Biochemist: The target is an HPt domain-containing protein from Spiribacter, possibly just one domain of it, and the site is a mostly helical surface. The binder is a nanobody, and both chains are numbered sequentially.

Target: MNADDFDKEAGLACVEGDEALYEAVLTVFHQQITEEFAELPAALRDGRDAPVARQVHTLKGSAGSVGAKRLEAAASAIDRRLKADQWPLEEALIDELDAALRSAAESLRPMI

Starting nanobody: EVQLVESGGGLVQAGGSLRLSCVASGIDIDDNLLAWYRQPPGNERDWVATILGGSTEIADSVKGRFTVSRDNAKNTLYLQMNSLEPEDTATYYCWDRDGVIWGQGTLVTVSS

Predicted structure:
């Protein structure tokens, strides 16, 4: 697990040190980012939409729950813009989200 | 204030089924990391099931017999327990990442 993508101590703290739960949470998180959120960067480029904004908010919370700090930061930056009605989004924010999603998925692949 | 209240426990014969509920107040469970734990008499709490977004993971010891779900409209997490065995006897607790306090739990007793 890449330390730049994941802070294991922060993730374990979110589950009160329970390693079995943490491993299960990483498994469901990998499914979430590779399935539910796979198309999120493309959707953000297509336009402002309430379902897409909800997905960003959810991703921010999920990433925080597992210690995925790069991905959490990328989602948070976009979430703040959407909540402030700041549109269009900078392409760099969407590019960073896309890169963070891909890096997180690769970091988790050996563990599942 | 945040509360998690478990219910649905009771005495059941081996092979039977029970559905446990966990009603949350003070927080929304929508898109949160949620889990079920159990504590057999005289033993430590063990992780049982988790849900994050639309993805679930079940502990190997109960996989195929237990499922986890939630109803966001009712702010309620569920654990469906089928094909119960005496070894499933425990106090069952729900857990939410944002909830800090364990509730009193709900006792499940499975008789031979």

Structural biologist: The site has a hydrophobic patch, including Leu21, Val25 and Val28, and a loop carrying acidic Glu16 and Asp18. All structures and binding changes here are computed, not measured. Each mutant is compared with the parent, the best design so far.

Biochemist: What does Leu33Ser do in the nanobody's CDR1?

Structural biologist: Predicted affinity falls sharply. Leu33 rests against the target's Val25 and Ser65, and the mutant has no reliable pose. Small, polar serine probably leaves that patch uncovered.

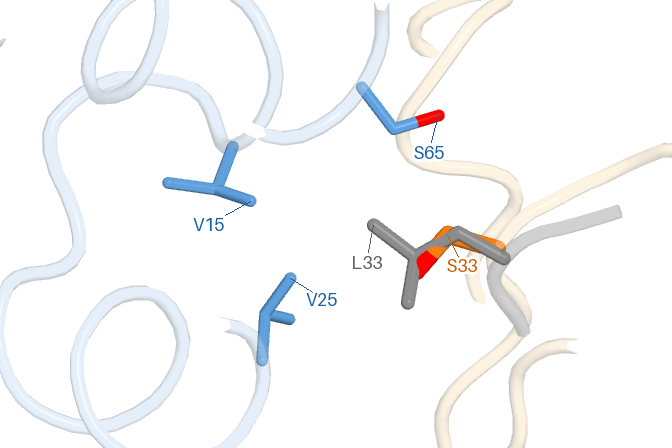
Leu33Ser overlaid on the parent's pose, with the old side chain gray, the new one orange, and target Val15, Val25 and Ser65 blue. Throughout, dashed lines are the polar contacts of just the one model drawn; the text goes by what most predictions agree on, which may be fewer bonds.

Biochemist: And Leu33Phe + Ser55Leu + Trp95Met?

Structural biologist: The calculation disfavors it, and the pose is uncertain. In the parent, CDR2's Ser55 touches target Val28 and Gln31, while CDR3's Trp95 covers Cys14, Val15 and Leu21 and hydrogen-bonds to Glu16. Methionine cannot donate that side-chain bond, but any of the swaps could be responsible.

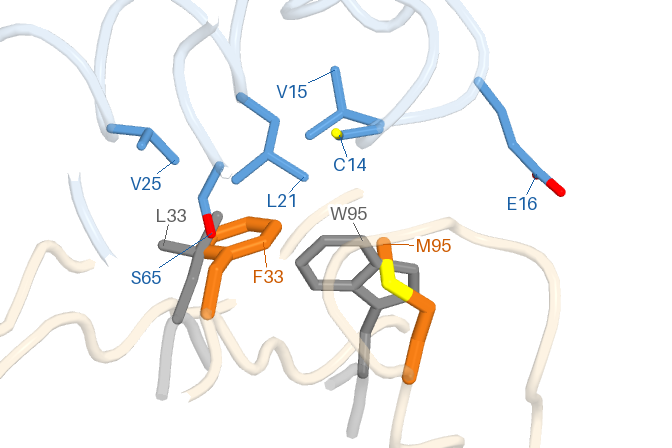
Leu33Phe and Trp95Met near target Cys14, Glu16, Leu21 and Val25.

Biochemist: What about Leu33Gln + Ala35Trp?

Structural biologist: Predicted affinity falls steeply, with no dependable placement. Ala35 in CDR1 sits against target Leu21, where tryptophan may not fit, and glutamine would put a polar group beside Val25.

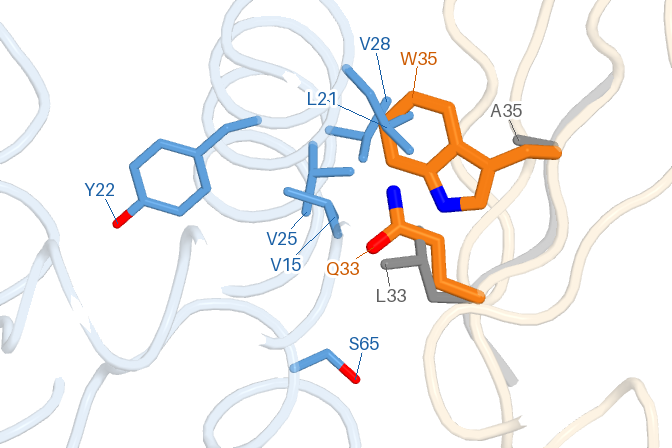
Leu33Gln and Ala35Trp on the parent's pose, near target Leu21 and Val25.

Biochemist: Ser55Gly + Arg97Gln?

Structural biologist: Predicted affinity rises, and this becomes the parent. Gly55 only grazes target Val28 and Gln32. In CDR3, Gln97 keeps arginine's contact with Cys14 and hydrogen bond to Ser65, so those need no positive charge. The contacts don't explain the gain, though glycine might ease the CDR2 turn.

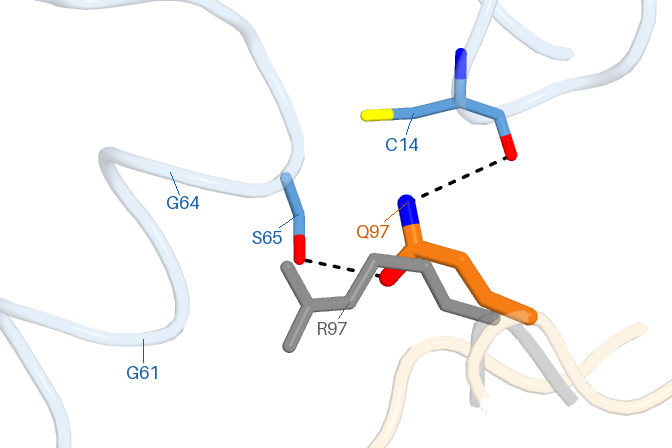
Arg97Gln beside target Cys14 and Ser65.

Biochemist: How does Ala35Ser + Leu52Pro + Gly55Asp fare?

Structural biologist: It is strongly disfavored by the calculation, which cannot place it confidently. Leu52 in CDR2 touches target Ser62 and makes a backbone hydrogen bond to Gln32. Proline might distort that backbone, while the other swaps put polar groups near Leu21 and Val28.

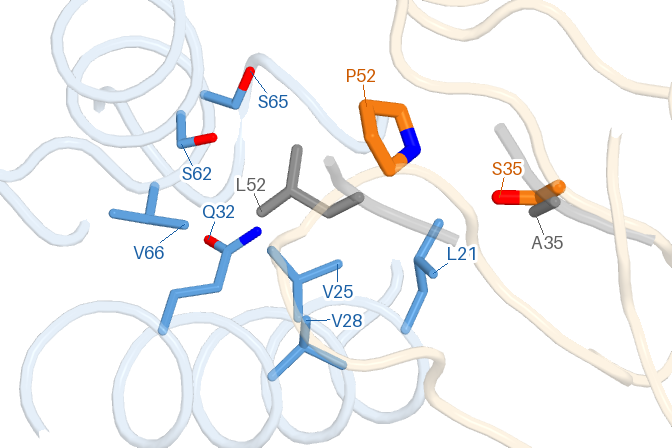
Leu52Pro and Ala35Ser on the parent's pose, near target Leu21, Gln32 and Ser62.

Biochemist: Leu52Lys + Gly55Leu?

Structural biologist: Predicted affinity falls a long way, and no clear pose emerges. Lysine could bury a charge where leucine meets target Ser62, or Leu55 could crowd the turn beside Val28.

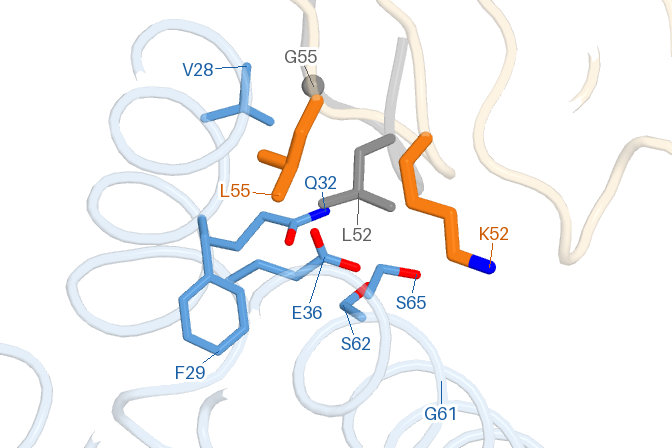
Leu52Lys and Gly55Leu on the parent's pose, near target Val28, Gln32 and Ser62.

Biochemist: What happens with Glu57Gln in CDR2?

Structural biologist: Predicted affinity holds about steady, so the parent stays. Glutamine keeps the contact with target Ala24 and adds Thr27 and Val28. Neither the charge nor the extra contacts seem to matter much.

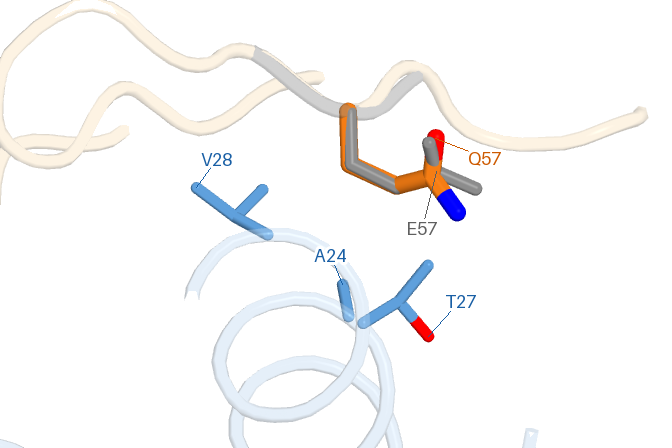
Glu57Gln beside target Ala24, Thr27 and Val28.

Biochemist: Leu33Pro + Leu52Gln + Val100Thr?

Structural biologist: The calculation heavily disfavors it and leaves the pose unresolved. It removes the leucines facing target Val25 and Ser62, and alters CDR3's Val100, which touches Glu16. Lost hydrophobic packing is a plausible cause.

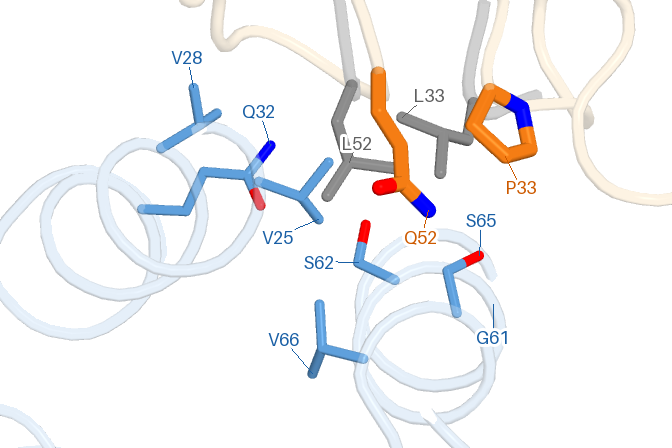
Leu52Gln and Leu33Pro on the parent's pose, near target Val25, Gln32 and Ser62.

Biochemist: And Leu52Ile alone?

Structural biologist: Predicted affinity is essentially unchanged, and the parent keeps leucine. Isoleucine retains the contacts with target Ser62 and Gln32 and also reaches Val28. A similarly sized aliphatic side chain evidently serves.

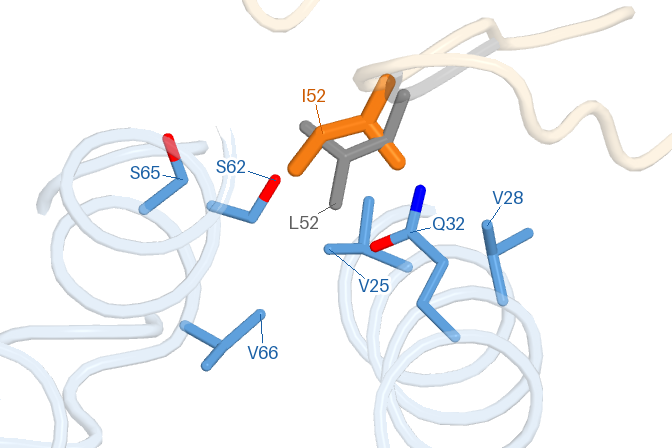
Leu52Ile near target Val28, Gln32 and Ser62.

Biochemist: What about Thr50Pro in CDR2?

Structural biologist: The calculation favors it, making it the new parent. Threonine touches target Leu21, whereas proline also reaches Ala24 and Val25, and its nonpolar ring probably suits that patch better. The binder's Leu52 gains Phe29. The improvement comes despite losing Ala35's contact with Leu21 and the hydrogen bonds from binder Asp31 and Tyr37 to target Thr58 and Asp18.

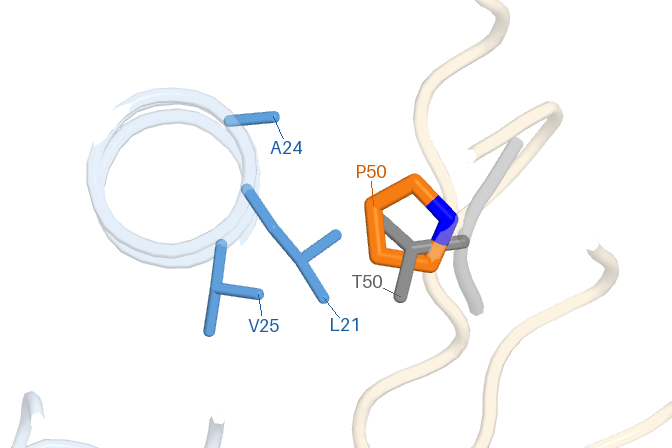
Thr50Pro against target Leu21, Ala24 and Val25.

Biochemist: Asp31Asn + Leu52Val + Gly54Glu?

Structural biologist: Predicted affinity falls markedly. Asn31 in CDR1 keeps aspartate's hydrogen bond to target His57, and Val52 trades Phe29 for Val25 and Val28. In CDR2, Gly54 merely brushes Gln32, but Glu54 lands near the target's Glu36. Repulsion is a likely contributor, though it isn't isolated.

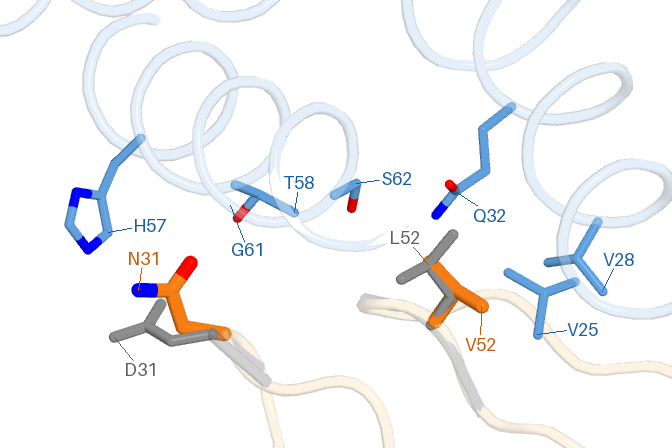
Leu52Val and Asp31Asn near target Val25, Val28 and His57.

Biochemist: Asp28Thr in CDR1?

Structural biologist: The calculation is indifferent, so the swap isn't kept. Neither residue makes a lasting target contact here. The binder's Tyr37 regains its bond to Asp18, without evident benefit.

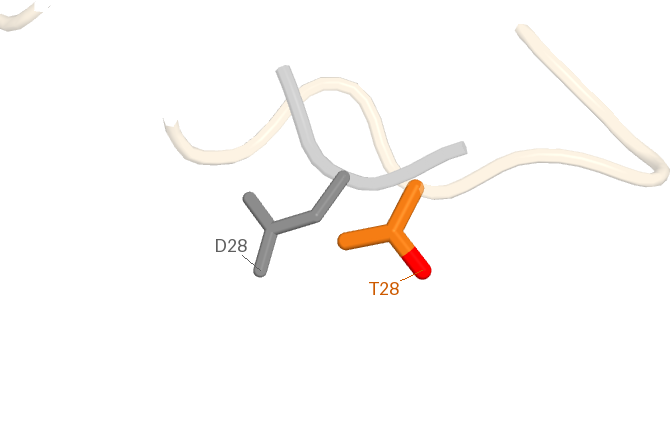
Asp28Thr, with no target residue close enough to draw.

Biochemist: How about Asp30Ser + Trp95Tyr + Val100Lys?

Structural biologist: Predicted affinity rises, and all three pass into the parent. Val100 has no stable contact by now, but Lys100 forms a salt bridge with target Glu16 and hydrogen-bonds to the backbone of Ala13 and Cys14. Tyr95 exchanges tryptophan's Cys14 contact for a hydrogen bond to Glu16, while Ser30 in CDR1 stays peripheral. The binder's Gln97 shifts its bond from Ser65 to the Cys14 backbone. Better pairing with the acidic loop probably helps, but the swaps share the credit.

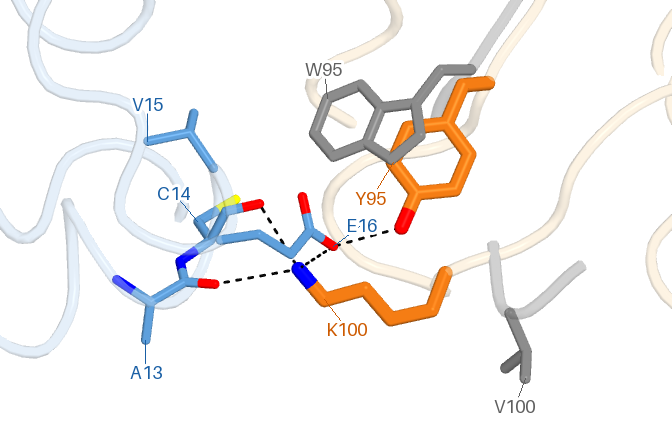
Val100Lys and Trp95Tyr beside target Ala13, Cys14 and Glu16.

Biochemist: Leu52Gln + Gly55Thr + Glu57Leu?

Structural biologist: This is strongly disfavored by the calculation, with no trustworthy pose. Glutamine replaces the leucine against target Phe29, threonine may strain the glycine turn, and the residue facing Ala24 changes too. Their effects can't be separated.

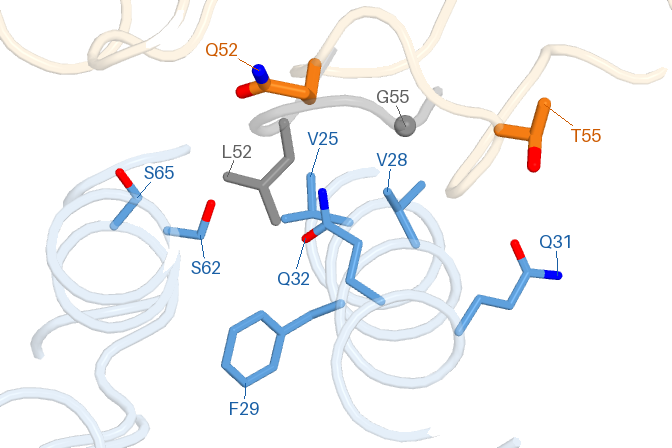
Leu52Gln and Gly55Thr on the parent's pose, near target Val28, Phe29 and Gln32.

Biochemist: What does the reversion Pro50Thr do?

Structural biologist: Predicted affinity falls sharply. Proline lies against target Leu21 and Val25, and without it the pose becomes uncertain. Earlier parents tolerate threonine, so the newer swaps may depend on proline's packing or rigidity.

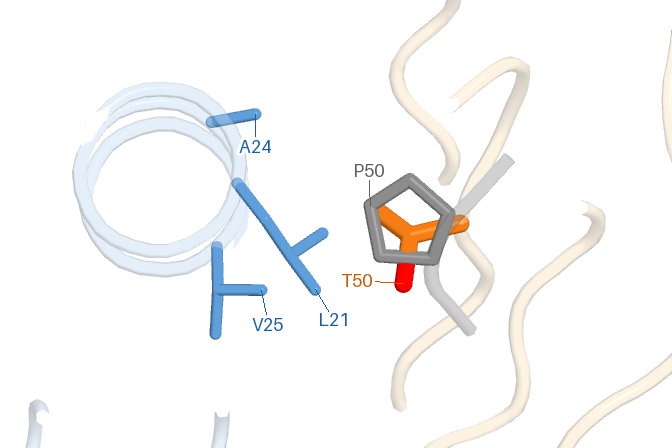
Pro50Thr near target Leu21, Ala24 and Val25.

Biochemist: Asp31Gly + Gly53Glu + Thr56Glu?

Structural biologist: The calculation disfavors it by a wide margin and settles on no convincing pose. Glycine cannot make Asp31's side-chain bond to target His57. In CDR2, Gly53 skims Gln32, Thr58 and Ser62, and Thr56 skims Val28, so glutamates might add unwelcome bulk and charge.

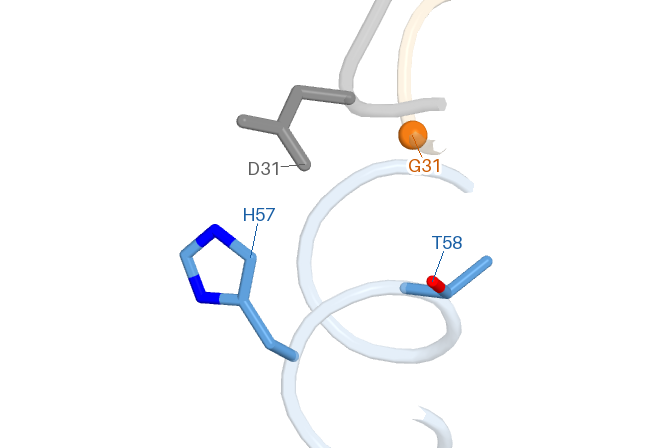
Asp31Gly on the parent's pose, near target His57 and Thr58.

Biochemist: Which design is best overall?

Structural biologist: The one carrying Asp30Ser + Thr50Pro + Ser55Gly + Trp95Tyr + Arg97Gln + Val100Lys. Its predicted affinity is far above the start's, and its modelled interface is confident.

Final nanobody: EVQLVESGGGLVQAGGSLRLSCVASGIDISDNLLAWYRQPPGNERDWVAPILGGGTEIADSVKGRFTVSRDNAKNTLYLQMNSLEPEDTATYYCYDQDGKIWGQGTLVTVSS

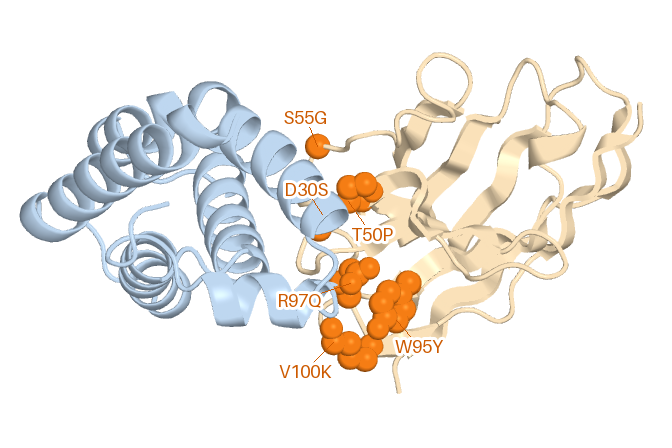
The final complex, with the target pale blue, the binder pale orange and side chains that differ from the start as orange spheres.

Biochemist: So what does this target want from a binder?

Structural biologist: The predictions favor a nonpolar center: the binder's Leu33, Trp47 and Pro50 over target Leu21, Ala24 and Val25, with Leu52 against Phe29 and Ser62. Isoleucine also serves at 52 in an earlier parent. Around Cys14 and Glu16, they favor hydrogen-bond donors and a positive charge, supplied by Tyr95, Gln97 and Lys100. At the rim, binder Asp28, Asp31 and Asp98 pair with target Arg54, His57 and Ser65, though those pairings aren't shown to be essential.

They argue against serine at binder position 33 and a return to threonine at 50. More tentatively, since those swaps come in groups, avoid polar residues or proline at 52, bulk at 35 or in the glycine-rich CDR2 turn, and negative charge near the target's Glu36.